User: How can a nanobody grip a site made mostly of loops, where greasy side chains alternate with tyrosines, asparagines and exposed backbone? The target is a DUF4397 domain-containing protein from Clostridia, possibly a single domain of it.

Target sequence: MFGNECCQQIVSILTDNGVVNFIISPNTYVVNEKRLRRGMNVAAFYDVNLPVPLIYPPQYQAVIITEKRPQENVMVDYFNNRLEAVNNSLKLNVGRGTDVVTPNGQRFTCNLRNRLLIVFYGATTRSIPPQTTPDKIIVMC

Starting nanobody: EVQLVESGGGLVQAGESLRLSCAASGSTLSNAPGGWYRQPPGKQREGVAAITGRGSTQYAESVKGRFAISKANAKNTVYLQMNSLRPEDTAVYYCKVDIGGDLYWGQGTQVTVSS

Co-folded model of the target and the binder:
């Protein structure tokens, strides 16, 4: 339904569990300002606490979308004062090699606690919560 | 592996009630948005009700005031209470949850409302 306005586009993402549509608007953060193309491997995120249209296929307002590499994991969540995701699904051990930036690519040097973070990571430990030293963090001040 | 199993469908008379259940296994539903869709005979699947991560609910206009979605995190289950059923509510009902960024669907349960 949406996507015919000049300032919005609908991206259809094929997942293992079916097609999901995301509205990309000028308010959507597209990581690295990458122009999205058909066939690109992406991760898209919406605000789970906002209402969504009751249409099929499901359609969400994209808050964040990023290209992701094979075998790369991407998470967007609020991380508490112990750098744990809200649902205890991931704990961050930030290392020397972790690239920590704001959305425009500038280095972020303040503490990461109690912030919404985009986290790019590979392997995790088998602990509870799983722990990772991420490759990159984008701080969504 | 996440699986959703719907139950509670069946044949009822117009005006009666049914409660659909959608039990999740393989992951927790805590903070997961959920919803119910339906596919009437010969028609496209349509959204019926949704619940956000924090519990706010939405309904299609055709069911507002008659249907209620809820989520019991302790039972890892999403419910759809369907009151004052009408023949036009006849459809296969599918639950949907969004867990860890992935969208999951149940296999569907038939609801048939006779006049």
């Amino acid at each position: 339904m949406f996507g015919n306005e000049c300032c919005q586009q609908i991206v259809s993402i094929l997942t293992d569990n079916g097609v999901v549509n995301f509205i990309i608007s000028p308010n959507t953060y597209v990581v690295n300002e990458k122009r999205l193309r058909r066939g690109m491997n992406v991760a898209a995120f919406y605000d789970v606490n906002l209402p969504v249209p009751l249409i099929y296929p499901p359609q969400y307002q994209a808050v964040i979308i990023t290209e992701k590499r094979p075998q790369e994991n991407v998470m967007v969540d609020y991380f508490n004062n112990r750098l744990e995701a809200v649902n205890n699904s991931l704990k961050l051990n930030v290392g020397r090699g972790t690239d920590v930036v704001t959305p425009n690519g500038q280095r972020f040097t303040c503490n990461l606690r109690n912030r919404l973070l985009i986290v790019f990571y590979g392997a995790t430990t088998r602990s509870i919560p799983p722990q990772t030293t991420p490759d990159k963090i984008i701080v969504m001040c | 592996e996440v699986q959703l199993v719907e139950s509670g469908g069946g044949l009822v008379q117009a005006g009666e009630s049914l409660r659909l259940s959608c039990a999740a296994s393989g992951s927790t539903l805590s903070n997961a948005p959920g919803g119910w869709y339906r596919q009437p005979p010969g028609k496209q699947r349509e959204g019926v009700a949704a619940i956000t991560g924090r519990g706010s609910t939405q309904y299609a206009e055709s069911v507002k005031g008659r249907f209620a979605i809820s989520k019991a995190n302790a039972k890892n289950t999403v419910y759809l209470q369907m009151n004052s059923l009408r023949p036009e509510d006849t459809a296969v009902y599918y639950c949907k949850v969004d867990i860890g960024g992935d969208l999951y669907w149940g296999q569907g349960t038939q609801v048939t409302v006779s006049s």

Expert: It has to cover nonpolar surface while giving any polar group it buries a hydrogen-bond partner. All structures and binding effects here are computed, not measured. Numbering runs sequentially along each chain, without an antibody scheme.

At the start, the binder's CDR2 lies along target V48 to V52, its framework meets target L54 to Y56, and CDR3 reaches target N17, V20, Y46, P58 and Y60. Each variant is compared with the parent, the best design so far.

User: What does G53L+Y104V do to the binder?

Expert: It is expected to hurt. Binder G53 makes a backbone hydrogen bond with target V48. Leucine packs there but loses that bond, and neighboring R54 loses its backbone bond to target N49, perhaps because the bulk shifts CDR2. V104 also gives up a faint contact with target N17.

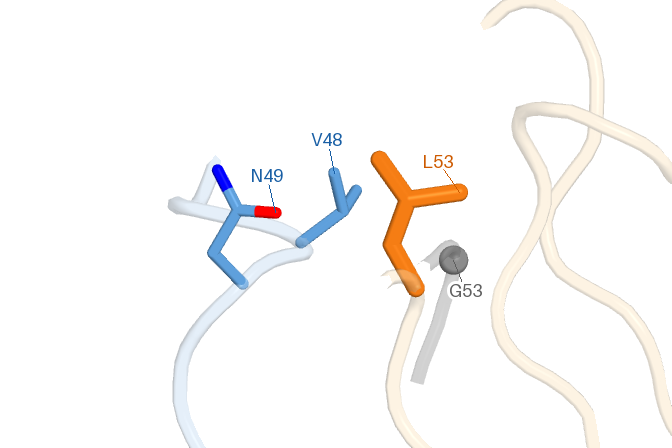
G53L beside target V48 and N49, with the old side chain gray, the new one orange and target residues blue. Here and below, any dashes link polar atoms that lie close in one sampled model; the text goes by what most predictions agree on, which may be fewer bonds.

User: And A50K+R54Y?

Expert: Binding is predicted to diminish sharply. In the parent, A50 grazes target L54, while R54 packs and bonds with target N49. The variant has no reliable placement, so any explanation is tentative, but lysine may be bringing a charge into nonpolar surroundings.

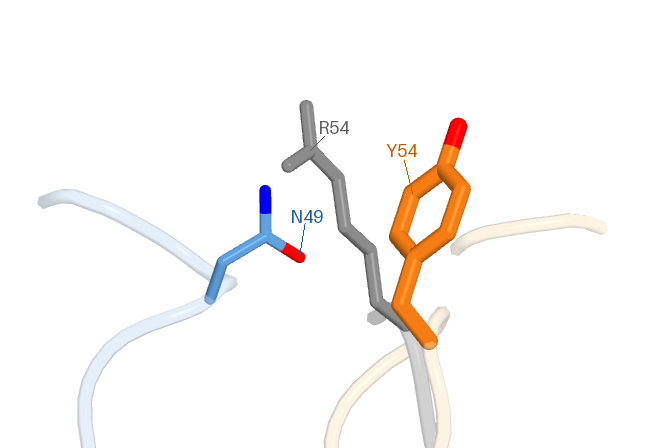
R54Y near target N49, with the variant overlaid on the parent's pose.

User: How about P33F+L103F?

Expert: This pair is expected to hurt. In CDR1, F33 keeps proline's contact with target V48 and adds V52. In CDR3, F103 retains target V20 but trades P58 for F22, Y46 and Y60. The rings touch more residues, so the contacts alone don't explain the setback.

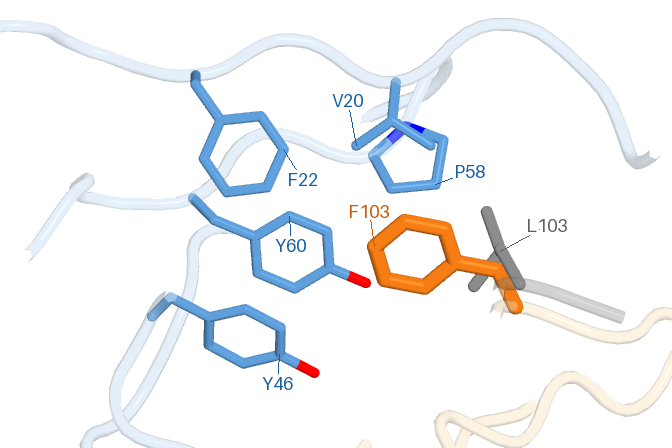
L103F among target V20, F22, Y46, P58 and Y60.

User: What comes of Y59M+D98F?

Expert: Predicted binding is about the same, and the parent stays. Either residue at binder position 59 only brushes target L54. F98 replaces aspartate's hydrogen bond to target Y46 with packing against F22, Y46 and Y60, possibly an even trade.

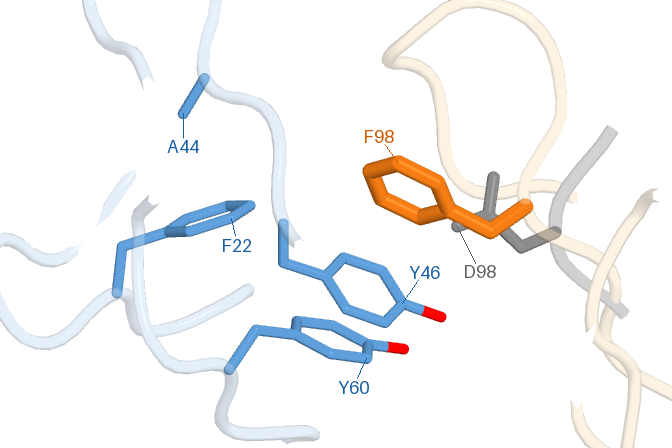
D98F with target F22, A44, Y46 and Y60.

User: What about A50Q+Y104R?

Expert: The pair is predicted to boost binding, and this variant becomes the parent. Where alanine hardly reached the target, Q50 packs against its P51, V52 and L54 and bonds to the V52 backbone, replacing binder Q58 as the partner there. Glutamine seems to suit this spot by both filling space and satisfying backbone. R104, like tyrosine, only skims target N17, although neighboring D102 gains a bond to it. Neither mutation is isolated.

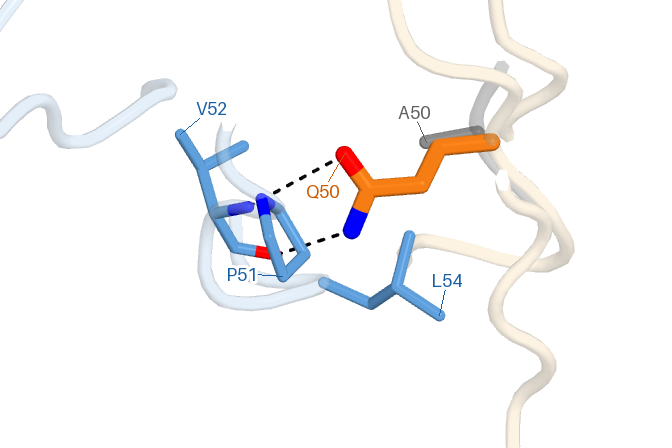
A50Q against target P51, V52 and L54.

User: How does G53A+Y59N+G100Q+L103I fare?

Expert: It is expected to help, so all four carry forward. A53 keeps the backbone bond with target V48 and adds packing, suggesting room for a methyl group. I103 keeps its backbone bond to target N17 and settles against V20, P58 and Y60. N59 stays peripheral and Q100 has no lasting contact. Elsewhere, binder G47 bonds with the target L54 backbone and D102 engages target T15. The credit can't be divided.

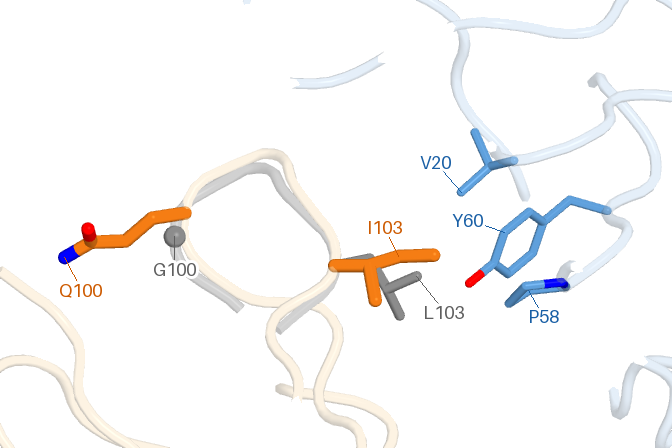
L103I and G100Q, with target V20, P58 and Y60.

User: What happens with Q50W+K96W?

Expert: A large loss of binding is predicted, with no dependable pose. Tryptophan cannot reproduce the shape of Q50 against target P51, V52 and L54, or of K96, which lies on target P58 and bonds to Y60. Crowding at either position is plausible.

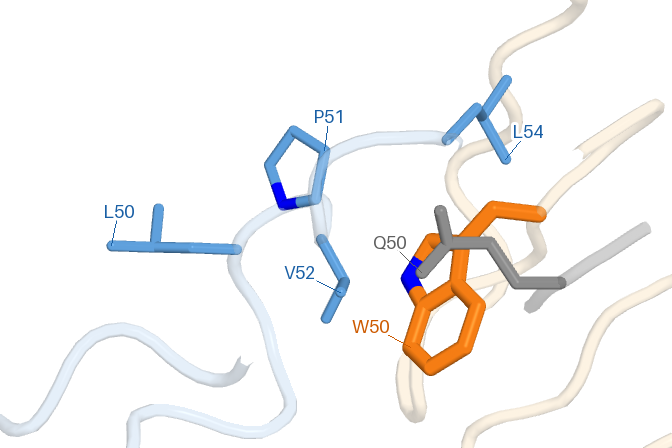
Q50W near target L50, P51, V52 and L54, in an uncertain pose.

User: And A53T+I103T?

Expert: These threonines are expected to hurt. T103 bonds to target Y60 but loses isoleucine's packing on V20, P58 and Y60, along with the backbone bond to N17. T53 bonds to target V48 and N49, while binder R54 loses its own bond to N49. New polar contacts apparently fail to repay what is lost.

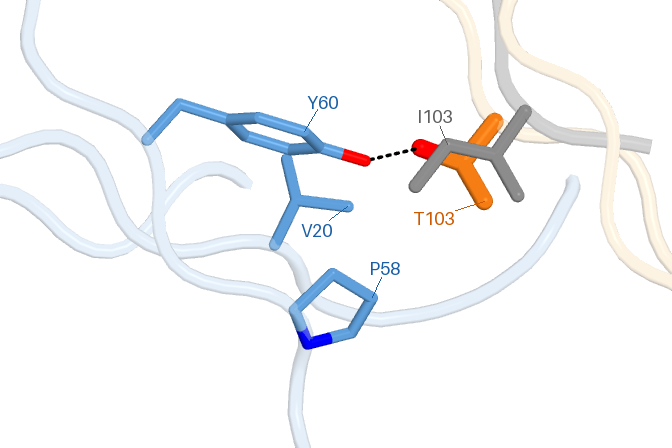
I103T beside target V20, P58 and Y60.

User: What does Q50L+D98S do?

Expert: It is predicted to diminish binding greatly. Leucine still touches target V52 and L54, but loses P51 and cannot bond to the V52 backbone, a job that returns to binder Q58. S98 keeps the hydrogen bonds to target Y46 and Y60 without aspartate's packing on Y60. Binder G47 also loses its backbone bond with target L54, suggesting a looser fit along that loop.

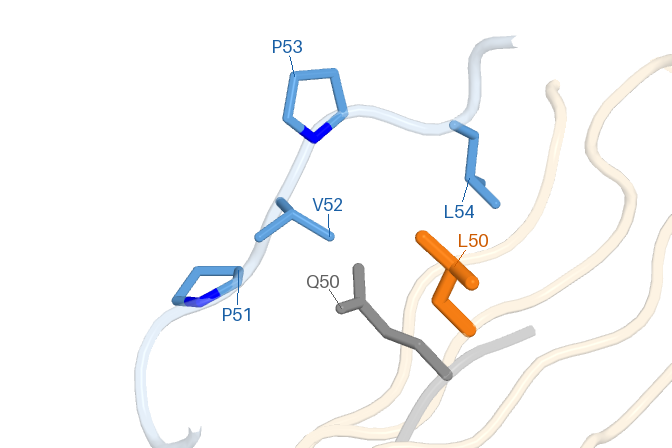
Q50L along target P51, V52, P53 and L54.

User: How about S30R+R54S?

Expert: Little change is expected, and neither is kept. S54 packs on target N49 and bonds to it through the backbone just as arginine does, so the long side chain looks dispensable. R30 just reaches target N87, where serine had no stable contact.

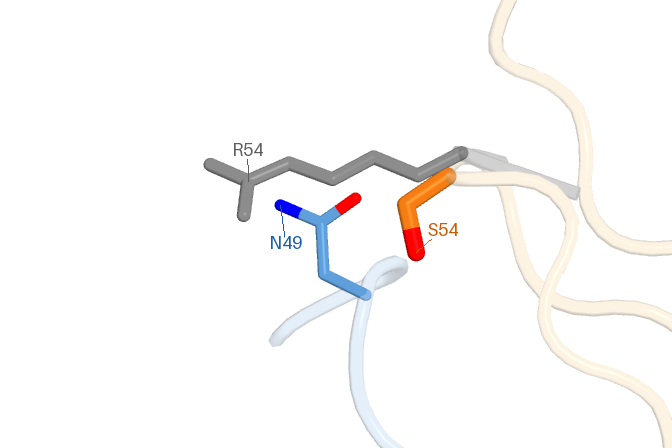
R54S next to target N49.

User: What of P33S+K96M+I103L+R104Y?

Expert: This combination is expected to hurt badly, and no trustworthy pose emerges. L103 and Y104 merely restore starting residues, so suspicion falls on the other two. Serine removes the proline ring that rests on target V48, and methionine lacks lysine's amine for bonding to target Y60.

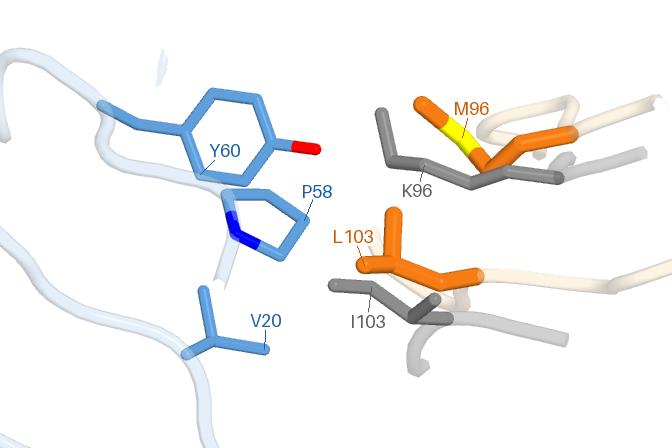
I103L and K96M near target V20, P58 and Y60, in an uncertain pose.

User: And L29I+D102G?

Expert: Together they are predicted to boost binding, giving a new parent. Neither residue at binder position 29 holds a contact. G102 gives up aspartate's bonds and packing with target T15 and N17, while binder W105 gains a bond to the N17 backbone. Glycine may let CDR3 settle differently, or spare the cost of stripping water from a charge, but the contacts leave the cause open.

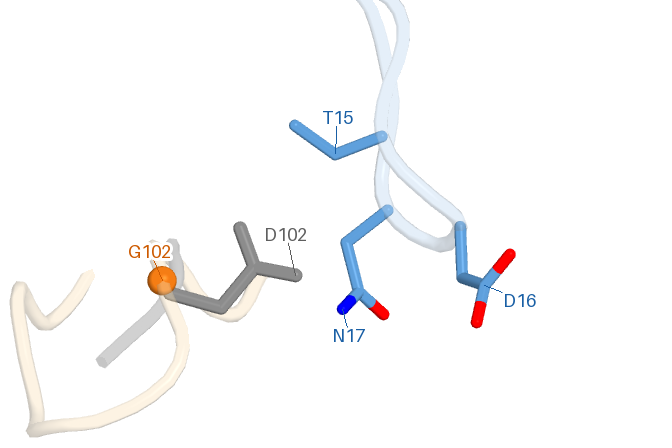
D102G beside target T15, D16 and N17.

User: What does S30R+R54S do on this parent?

Expert: Predicted binding again holds level, so the parent stands. Position 30 makes no sustained contact. S54 keeps the packing on target N49 and makes a backbone bond that R54 lacks in this parent, and binder T52 adds target L50, all without evident benefit.

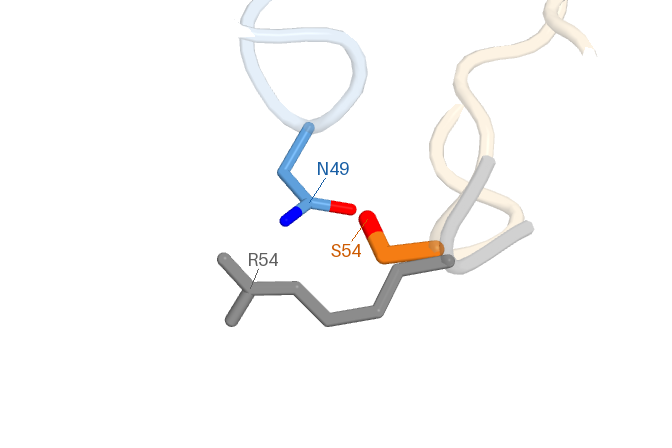
R54S with target N49.

User: What about T52V+D98L?

Expert: A steep drop in binding is predicted. Valine at binder position 52 packs on target N49 and P51 as threonine does, though it lacks the hydroxyl. L98 touches target Y46 but loses Y60 and the hydrogen bonds to both tyrosines. That may be the larger cost, although phenylalanine, with its broader aromatic packing, was tolerated there in an earlier parent.

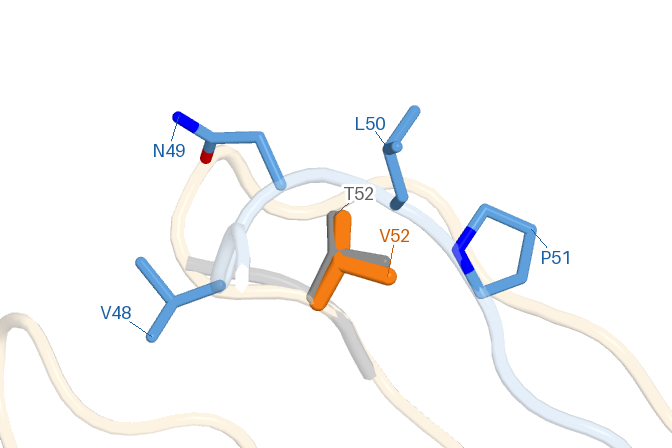
T52V near target V48, N49, L50 and P51.

User: How does S30R+G101E fare?

Expert: It is expected to help, and both mutations are kept. Neither position contacts the target steadily, before or after, but their neighbors change. Binder N31 bonds to the target N87 backbone, and Q100 bonds to the target V74 backbone and packs on M75, while I103 loses its bond to target N17. The effect looks indirect, perhaps through loop shape. S30R gave no gain alongside R54S, which points toward G101E without isolating it.

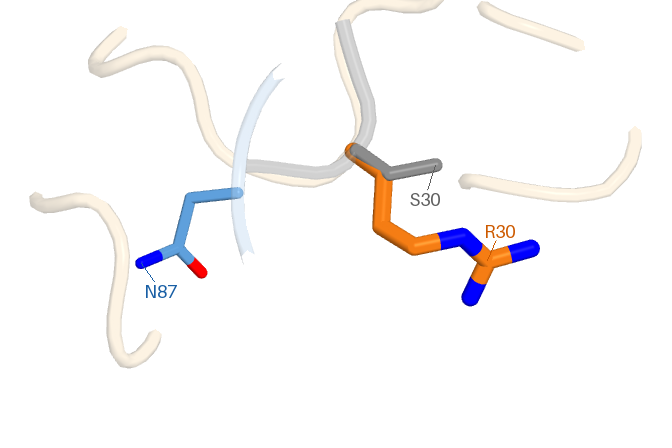
S30R near target N87.

User: And N31M+T52S+D98E+R104K?

Expert: These are predicted to diminish binding severely. M31 packs on target V86 and N87 but loses the backbone bond. S52 and K104 make only glancing contacts where threonine and arginine packed. E98 still bonds to both target tyrosines but no longer packs on Y46. Binder G47 and Q50 also lose their bonds to the target backbone, so the damage seems widespread.

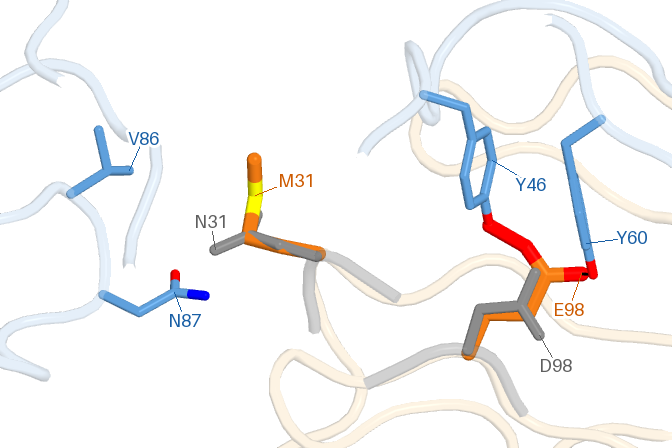
D98E and N31M, with target Y46, Y60, V86 and N87.

User: What comes of N59D+I103P?

Expert: The pair is expected to hurt. D59, like asparagine, scarcely meets target L54. P103 keeps target V20 but swaps P58 for Y60. Binder Q100 and E101 gain target Y46 and F45, respectively, while N31 leaves target N87 and G47 loses its bond with target L54. Proline's rigid backbone may reshape CDR3 at the expense of those anchors.

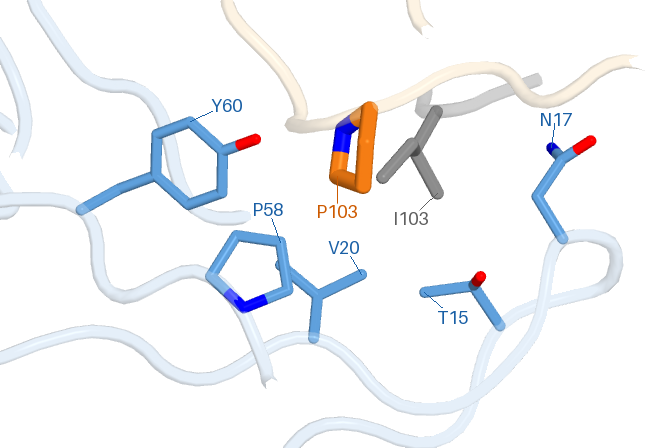
I103P among target T15, N17, V20, P58 and Y60.

User: Which design comes out best overall?

Expert: The parent carrying L29I+S30R+A50Q+G53A+Y59N+G100Q+G101E+D102G+L103I+Y104R. It is predicted to bind far better than the start, with a confidently modelled interface.

Final sequence: EVQLVESGGGLVQAGESLRLSCAASGSTIRNAPGGWYRQPPGKQREGVAQITARGSTQNAESVKGRFAISKANAKNTVYLQMNSLRPEDTAVYYCKVDIQEGIRWGQGTQVTVSS

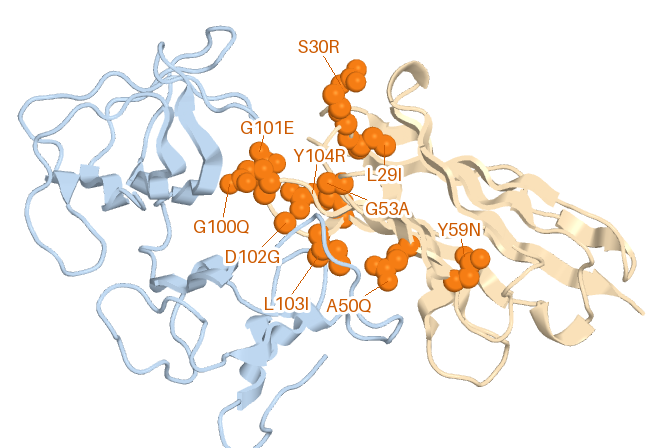
The final complex, with the target pale blue, the binder pale orange and side chains that differ from the start as orange spheres.

User: So what does this target want from a binder?

Expert: The predictions favor pairing with the backbone of the target's V48 to I55 loop while covering its side chains. Binder Q50 does both, small A53 fits against target V48, and P33 and T52 add packing. Framework G47 and Y37 supply hydrogen bonds, with Y37, R45 and W105 covering target Y56.

In CDR3, they favor K96 and D98 as polar partners for target Y60, with D98 also serving Y46, and a medium-sized nonpolar residue such as I103 over target V20 and P58. N31 and Q100 bond to target backbone at the edges. Binder position 54 tolerates serine, and 102 does not appear to need its contacts.

Because mutations come in groups, the cautions are inferences. The predictions disfavor replacing Q50 or K96 with nonpolar residues, going beyond alanine at 53, altering P33 or T52, and putting threonine, proline or phenylalanine at 103. Above all, they argue against added contacts that cost the binder its hydrogen bonds along the target loop.